# Designing a minibinder against a ribonuclease P protein

The binder covers a surface of the ribonuclease P protein component from Spirochaetales where helices meet strands and loops. Nonpolar side chains lie there among serines and positively charged arginines.

Target sequence: MGFGFSKDKRITESFEISKLFREGECFSCYGARLFLRSNGLEFNRVVFTLSRKYGTAVERNRSKRLSRECYRLIQNDLNQGFDFSLLVYPGNDTFLHRKNQIESLFSKAGILIKN

Starting binder, a helical minibinder of 69 residues: MSFEELAEELRDADDKEDREEIFFEGMSVFYDKIEEAKEKSGGSSSEEAEELYEEMERFIDLYEELAEQ

The two are predicted to dock like this:
């Protein structure tokens, strides 16, 4: 699955991150939140993060990687032009659970492409 | 956690990534508290919710200020 994928595009500027919260919308599911706003670009930008007391450094790095991997599987099924951040709380760190969380959030946000 | 505790942690962040994580967590804390306050008042705004929005705004302002350093 890694063949042909470009790197995840990331929100890099702090004022863009703050805009996400001043202007964005919040969606929730069990164990995760999605903050999202239109960005005016032709592509999506993302930040993967965790609650502060998620666990050890190793657990945190593994969880962020899991979120990134699950996102890469669905990213071509999303409407483009959005900045968003995914916040994950302590819980089930399996691939299937994370994938379900991410799909639920993007569905609630209305940016999954039908078909 | 209170605004003062979150603000102190934000000021004490080790680097940009740490500051972002503290900021995202703080925003989630505010959203939880605001949702709880609204539920107590039947889904409408309340004085408690308005105070929380004001604190949240100050927290966002602080994040922006520290990020400019």
């Amino acid at each position: 699955m890694g063949f042909g994928f470009s790197k995840d595009k990331r929100i890099t500027e702090s004022f863009e991150i703050s805009k996400l919260f001043r202007e964005g919308e919040c969606f929730s599911c069990y164990g995760a939140r999605l903050f999202l706003r239109s960005n005016g670009l032709e592509f999506n930008r993302v930040v993967f993060t965790l609650s502060r007391k998620y666990g050890t450094a190793v657990e945190r790095n593994r969880s962020k990687r899991l979120s990134r991997e699950c996102y890469r599987l669905i990213q071509n099924d999303l409407n483009q032009g959005f900045d968003f951040s995914l916040l994950v709380y302590p819980g089930n760190d399996t691939f299937l659970h994370r994938k379900n969380q991410i799909e639920s959030l993007f569905s609630k946000a209305g940016i999954l492409i039908k078909n | 956690m209170s605004f003062e505790e979150l603000a102190e942690e934000l000021r004490d962040a080790d680097d940009k990534e740490d500051r972002e994580e503290i900021f995202f967590e703080g925003m989630s804390v505010f959203y939880d508290k605001i949702e709880e306050a609204k539920e107590k008042s039947g889904g409408s705004s309340s004085e408690e919710a308005e105070e929380l929005y004001e604190e949240m705004e100050r927290f966002i302002d602080l994040y922006e200020e520290l990020a400019e350093q």

Every structure and effect described here comes from computational prediction, and none is measured. Substitutions are always in the binder, and each mutant is compared with the parent, the best design up to that point.

## The flanks of the interface

Mutant 1 is p.Glu20Ile + p.Glu35Leu, both in helix 2. Glu20 pairs with target Arg10 and touches target Ile17, while Glu35 pairs with target Arg33. Is predicted binding preserved?

Result: No, it is reduced, and the parent stays. Ile20 still touches target Ile17, but Leu35 finds no steady partner. Losing the salt bridges probably costs more than a new one, from binder Glu57 to target Arg22, repays.

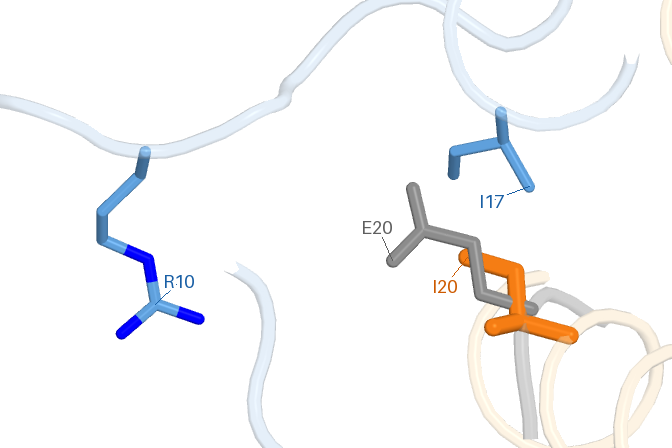
Close-up of p.Glu20Ile with target Arg10 and Ile17, the old side chain in gray, the new in orange and target residues in blue. These views use one predicted model apiece and draw its polar contacts as dashes; the text follows the consensus of the predictions, so the two can differ.

Mutant 2 is p.Glu57Ile + p.Tyr63Trp, in helix 3. Glu57 grazes target Arg22; Tyr63 lies against target Ser14, Ile17 and Ser18, hydrogen-bonding to Ser14. Is this a poorer predicted binder than the parent?

Result: No, it is predicted to be better and becomes the parent. Trp63 covers the same residues without the hydrogen bond, and Ile57 only brushes target Arg22. The broader ring may fit this helical face better, although binder Glu25 also gains salt bridges to target Arg52 and Arg60.

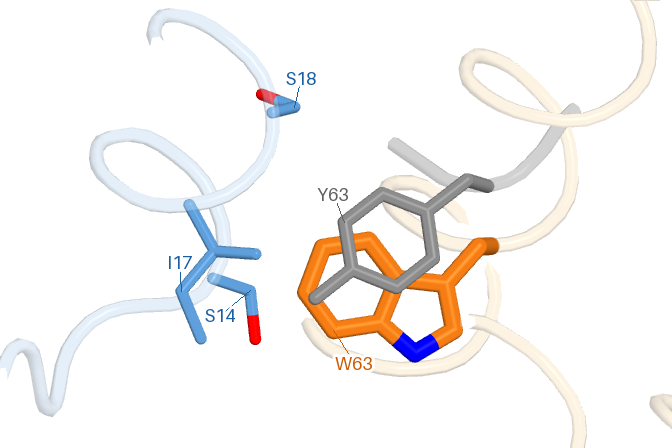
Close-up of p.Tyr63Trp with target Ser14, Ile17 and Ser18.

## Helix 2 and the target's strands and loops

Mutant 3 is p.Phe23Asn + p.Tyr31Glu. Phe23 rests on target Ile17 and Phe21, and Tyr31 on target Cys26 and Phe35. Is predicted binding lower or higher?

Result: Much lower. The model cannot place this binder with confidence. Polar side chains probably make poor partners for these nonpolar patches, though either substitution could be responsible.

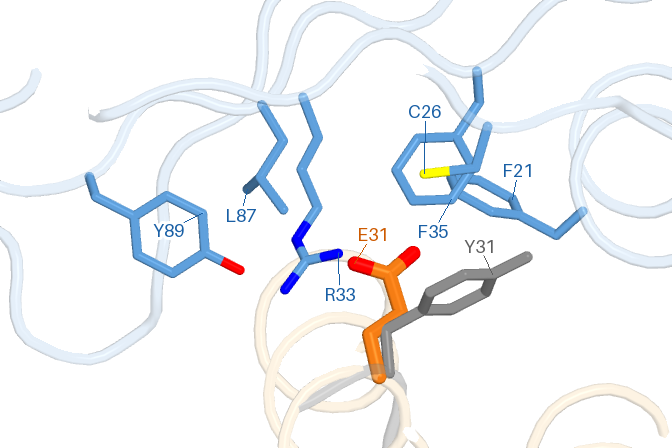
Close-up of p.Tyr31Glu, laid onto the parent's pose, with target Phe21, Cys26, Arg33 and Phe35.

Mutant 4 is p.Tyr31Leu + p.Glu68Asn. Tyr31 contacts target Cys26 and Phe35, while Glu68, in helix 3, has no steady partner. Is a colleague right to expect poorer binding?

Result: No, it is predicted to bind more strongly, and both substitutions carry forward. Leu31 settles against target Arg33 and Phe35, and Asn68 skims target Ser14. A compact nonpolar side chain plausibly fits these strands better, but its contribution is not isolated here.

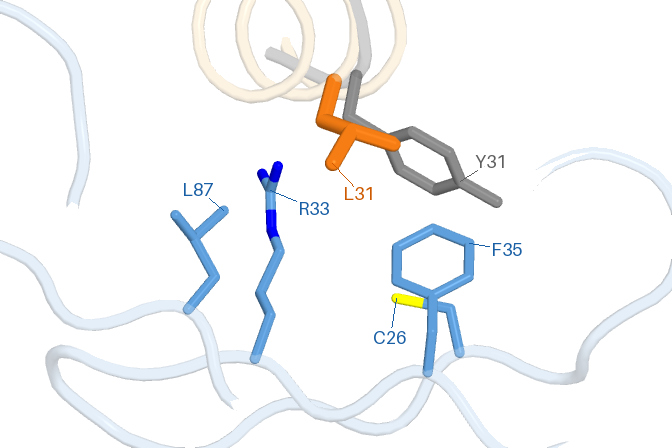
Close-up of p.Tyr31Leu with target Cys26, Arg33, Phe35 and Leu87.

Mutant 5 is p.Met1Gln + p.Met27Leu. The terminal Met1 leans on target Arg52, and Met27 on target Phe21. How does this modification rate for predicted binding?

Result: Neutral, most likely, so the parent stays. Gln1 hydrogen-bonds to target Arg52, and Leu27 keeps the contact with target Phe21. Each appears to be an adequate stand-in.

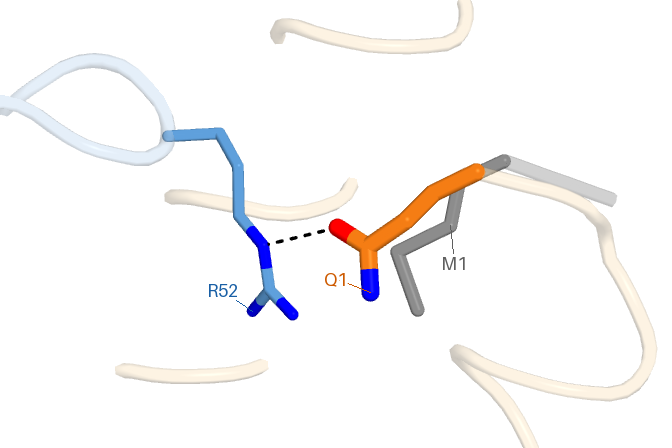
Close-up of p.Met1Gln with target Arg52.

Mutant 6 is p.Phe23Tyr + p.Ser28Met. Phe23 touches target Phe21; Ser28 fits against target Ser51 and Leu87 and hydrogen-bonds to the backbone of target Arg52. Is the pair predicted to enhance affinity, reduce it or leave it unchanged?

Result: It strongly reduces predicted affinity. Tyr23 touches target Ile17 and Phe21, while Met28 reaches target Leu50, Ser51, Leu87 and Tyr89 but loses the hydrogen bond. Wider contact need not mean a better fit: methionine may crowd this site, or tyrosine's hydroxyl may be unwelcome.

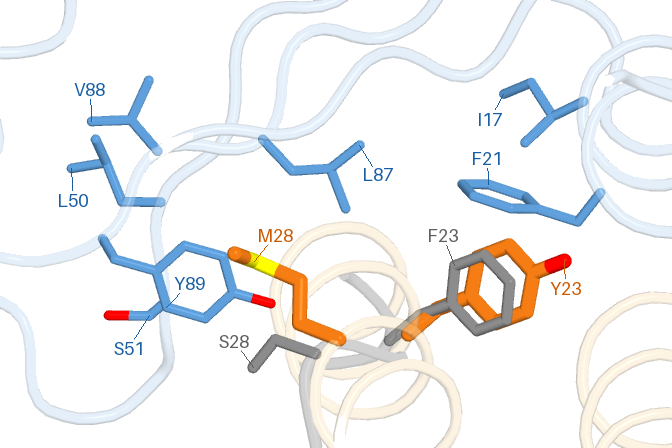
Close-up of p.Phe23Tyr + p.Ser28Met with target Ile17, Phe21, Leu50, Ser51, Leu87 and Tyr89.

Mutant 7 is p.Leu31Trp + p.Asp61Trp. Leu31 sits on target Arg33 and Phe35, and Asp61, in helix 3, pairs with target Arg22. Does predicted binding survive?

Result: No, it falls sharply. Trp31 meets target Cys26 and Phe35, Trp61 has no lasting contact, and binder Ser28 loses its hold. The bulky ring at 31 may displace helix 2, and the missing salt bridge may add to the cost.

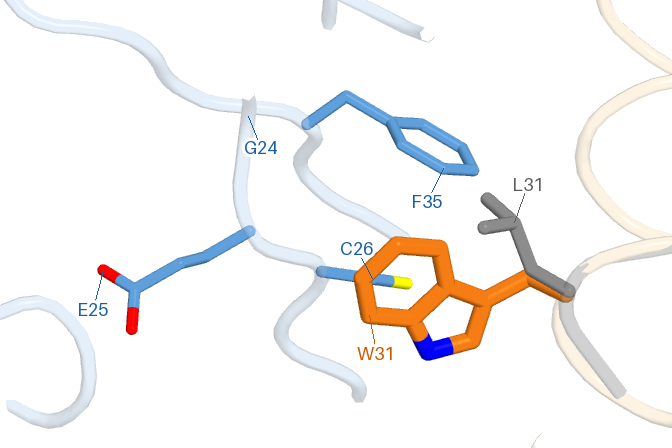
Close-up of p.Leu31Trp, the parent laid onto the new pose, with target Cys26 and Phe35.

## Helix 3 and the target's helical face

Mutant 8 is p.Glu64Ala. Glu64 touches target Phe15, hydrogen-bonds to target Ser18 and pairs with target Arg22. Is the mutant expected to be a poorer binder?

Result: No, it is predicted to be better and becomes the parent. Ala64 scarcely reaches target Ser18, but binder Ile57 now rests on target Arg22, and binder Trp63 regains contact with target Ser18. Removing a long, charged side chain may let helix 3 seat more snugly, outweighing the lost polar bonds.

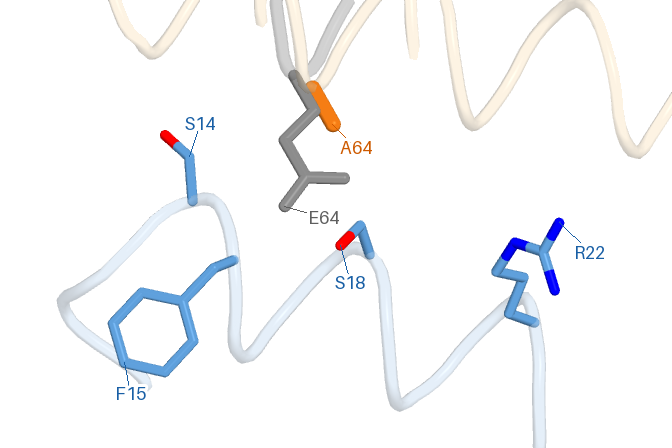
Close-up of p.Glu64Ala with target Ser14, Phe15, Ser18 and Arg22.

## The centre of the interface and its surroundings

Mutant 9 is p.Phe23Ala + p.Phe24His. Both phenylalanines touch target Phe21, and Phe24 also covers target Ile17, Val47 and Thr49. Does predicted binding go down or up?

Result: Far down. Ala23 still touches target Phe21. His24 hydrogen-bonds to target Ser85 and gains target Phe35 and Leu87, but leaves Ile17 and Val47, while binder Ser28 loses its contacts. Smaller or more polar side chains probably fill this nonpolar centre poorly.

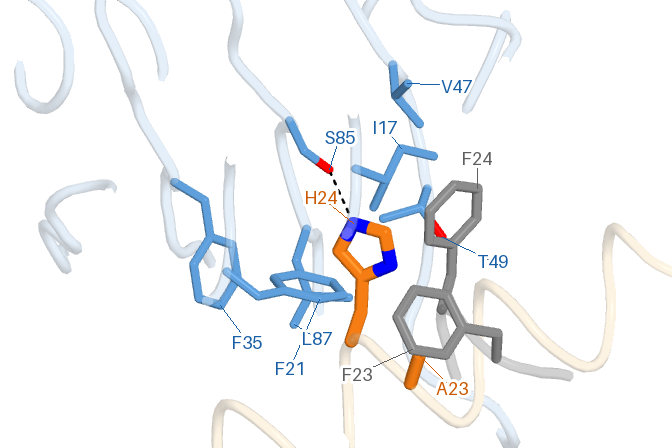
Close-up of p.Phe23Ala + p.Phe24His with target Ile17, Phe21, Val47, Thr49 and Ser85.

Mutant 10 is p.Glu39Arg, at a helix 2 position with no steady target contact. A colleague predicts weaker binding; do you agree?

Result: Predicted binding is comparable, and the parent stays. Arg39 has no partner either, which probably explains why reversing the charge matters so little.

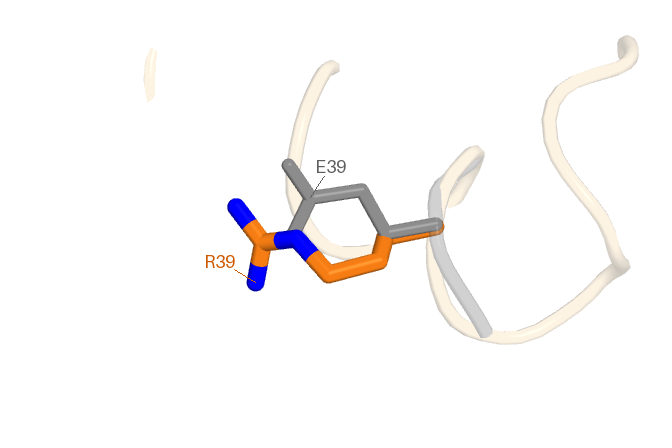
Close-up of p.Glu39Arg, with no target residue near enough to draw.

Mutant 11 is p.Ser28Ala + p.Leu31His. Ser28 holds target Ser51, Leu87 and the Arg52 backbone; Leu31 lies on target Arg33 and Phe35. How would you rate the predicted effect?

Result: Very harmful, most likely. The binder shifts, bringing Ala28 onto target Phe35. His31 touches target Cys26 and Phe35 and hydrogen-bonds to the target Phe21 backbone. The original residues may help keep helix 2 in register.

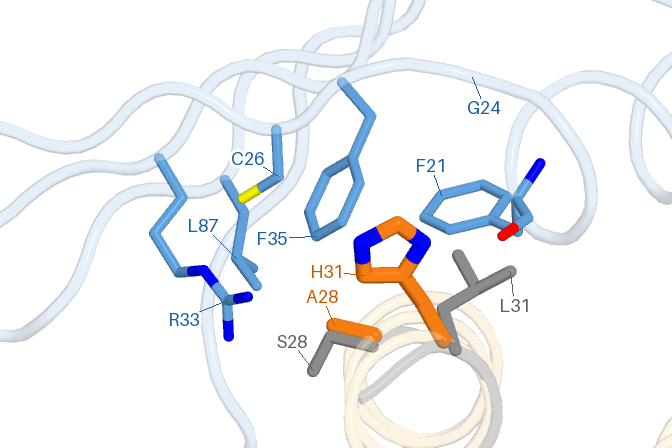
Close-up of p.Ser28Ala + p.Leu31His, the parent laid onto the new pose, with target Phe21, Cys26, Arg33 and Phe35.

Mutant 12 is p.Glu47Pro, in helix 3, where Glu47 makes no lasting target contact. Is it predicted to be affinity-enhancing, affinity-reducing or affinity-neutral?

Result: Affinity-neutral in the model, and it is not kept. Pro47 also stays clear of the target. Proline often breaks helices, but may be tolerated this near the start of one.

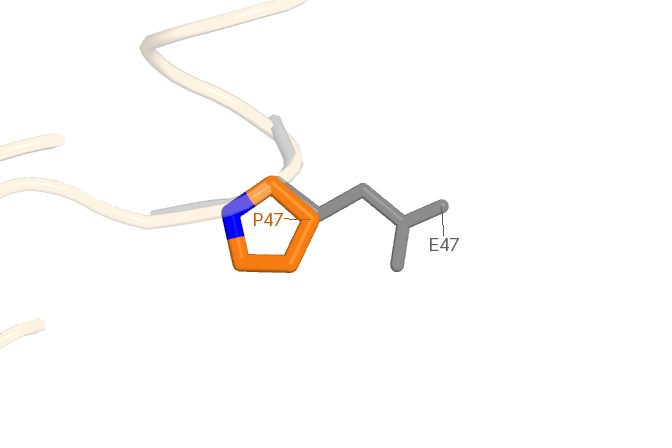
Close-up of p.Glu47Pro, with no target residue close enough to show.

Mutant 13 is p.Glu20Asn + p.Ser28Ala. Glu20 pairs with target Arg10, and Ser28 hydrogen-bonds to the target Arg52 backbone. Is modelled binding preserved?

Result: No, it is greatly reduced. Asn20 has no steady partner, and binder Leu31 slips off target Arg33. Ala28 still touches target Ser51 and Leu87 but lacks the hydrogen bond. Either lost polar link could explain the drop.

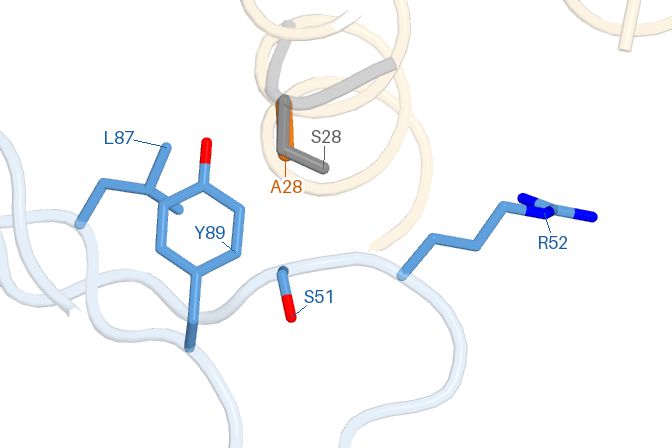
Close-up of p.Ser28Ala with target Ser51, Arg52, Leu87 and Tyr89.

Mutant 14 is p.Leu31His + p.Glu54Ser. Leu31 contacts target Arg33 and Phe35, whereas Glu54, in helix 3, has no steady partner. Is this a poorer predicted binder?

Result: Yes, much poorer. His31 keeps only target Phe35, and binder Ser28 comes away from its site. Ser54 stays out of contact, making histidine the likelier cause.

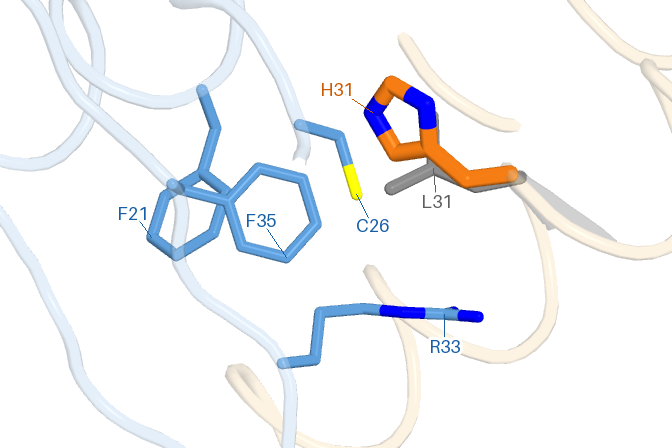
Close-up of p.Leu31His, the parent laid onto the new pose, with target Phe21, Cys26, Arg33 and Phe35.

Mutant 15 is p.Glu9Gln + p.Phe24Leu. Glu9, in helix 1, pairs with target Arg52, and Phe24 covers target Ile17, Phe21, Val47 and Thr49. Is expected binding lower or higher?

Result: Far lower, and no reliable binding arrangement emerges. Leucine may be too small to replace the ring, and glutamine cannot form the salt bridge. Their effects cannot be separated.

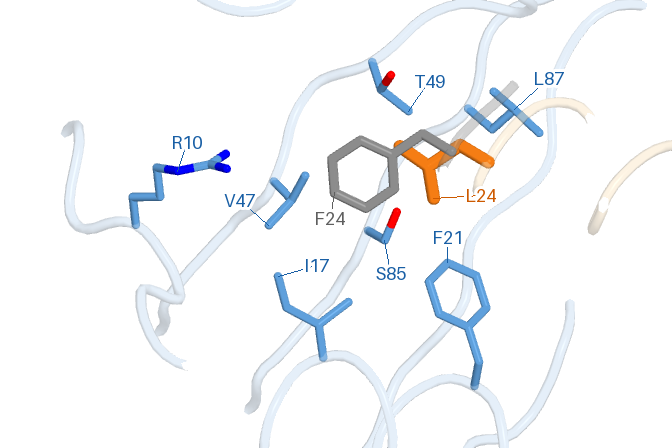
Close-up of p.Phe24Leu with target Ile17, Phe21, Val47 and Thr49.

Mutant 16 is p.Leu31His alone, replacing the leucine against target Arg33 and Phe35. Is a colleague's prediction of poorer binding borne out by the model?

Result: Yes, by a wide margin. His31 touches target Cys26 and Phe35, and binder Ser28 loses its hydrogen bond to target Arg52. This substitution is enough to cause a large predicted loss, probably because a polar ring fits the site less well than leucine.

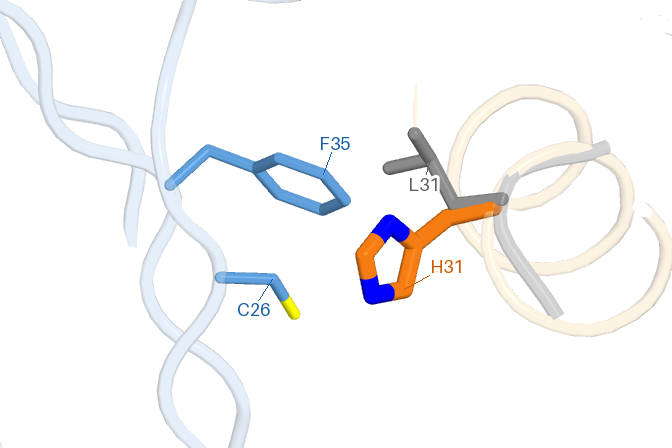
Close-up of p.Leu31His, the parent laid onto the new pose, with target Cys26 and Phe35.

Mutant 17 is p.Lys40Arg, in helix 2, where Lys40 has no steady target contact. How does it rate for predicted binding?

Result: Neutral, most likely, and the parent stays. Arg40 keeps the charge and likewise engages nothing on the target.

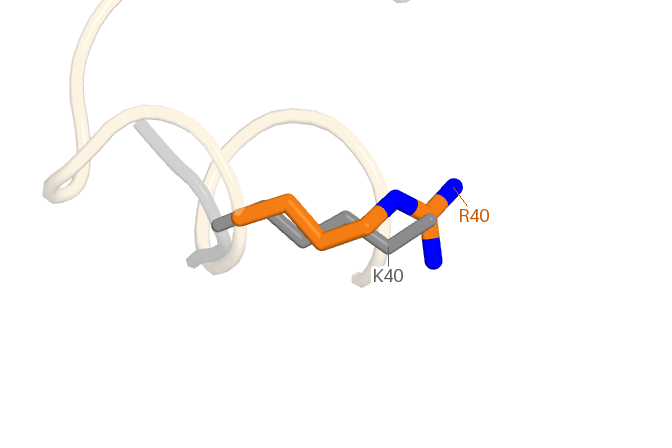
Close-up of p.Lys40Arg, with no target residue near enough to draw.

## The interface as a whole

The best design is mutant 8, carrying p.Tyr31Leu + p.Glu57Ile + p.Tyr63Trp + p.Glu64Ala + p.Glu68Asn. It is predicted to bind far better than the starting binder, with a confidently modelled interface.

Its sequence: MSFEELAEELRDADDKEDREEIFFEGMSVFLDKIEEAKEKSGGSSSEEAEELYEEMIRFIDLWAELANQ

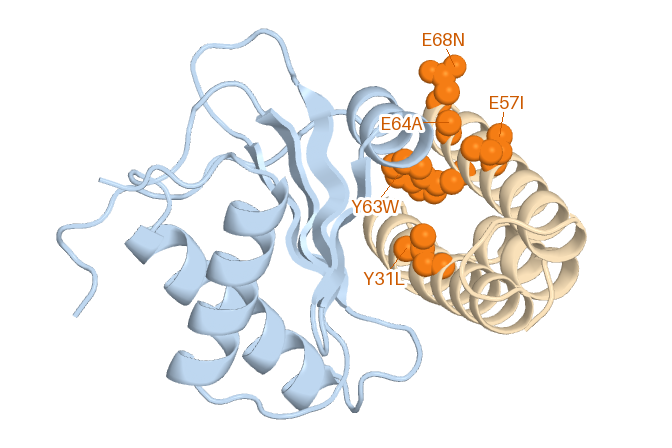
The whole final complex, with the target in pale blue, the binder in pale orange and side chains that differ from the start as orange spheres.

The predictions favor a nonpolar centre on helix 2: binder Phe23, Phe24 and Met27 around target Phe21, with leucine apparently acceptable at 27. They also favor the small, hydrogen-bonding Ser28 beside the target's Arg52 backbone, and Leu31 against target Arg33 and Phe35.

On helix 3, they favor binder Trp63 over target Ser14, Ile17 and Ser18, Ile57 and Ile60 by target Arg22, and a small residue at 64. Around the edge, they favor keeping acidic partners for the target's arginines: binder Glu9 for Arg52, Glu20 for Arg10, Asp32 and Glu35 for Arg33, and Asp61 for Arg22.

The clearest things to avoid are histidine at binder position 31 and a return to glutamate at 64. Paired substitutions also argue, less conclusively, against replacing Phe23, Phe24 or Ser28, putting glutamate or tryptophan at 31, or removing the edge salt bridges. The changes tried at binder positions 39, 40 and 47 make little predicted difference.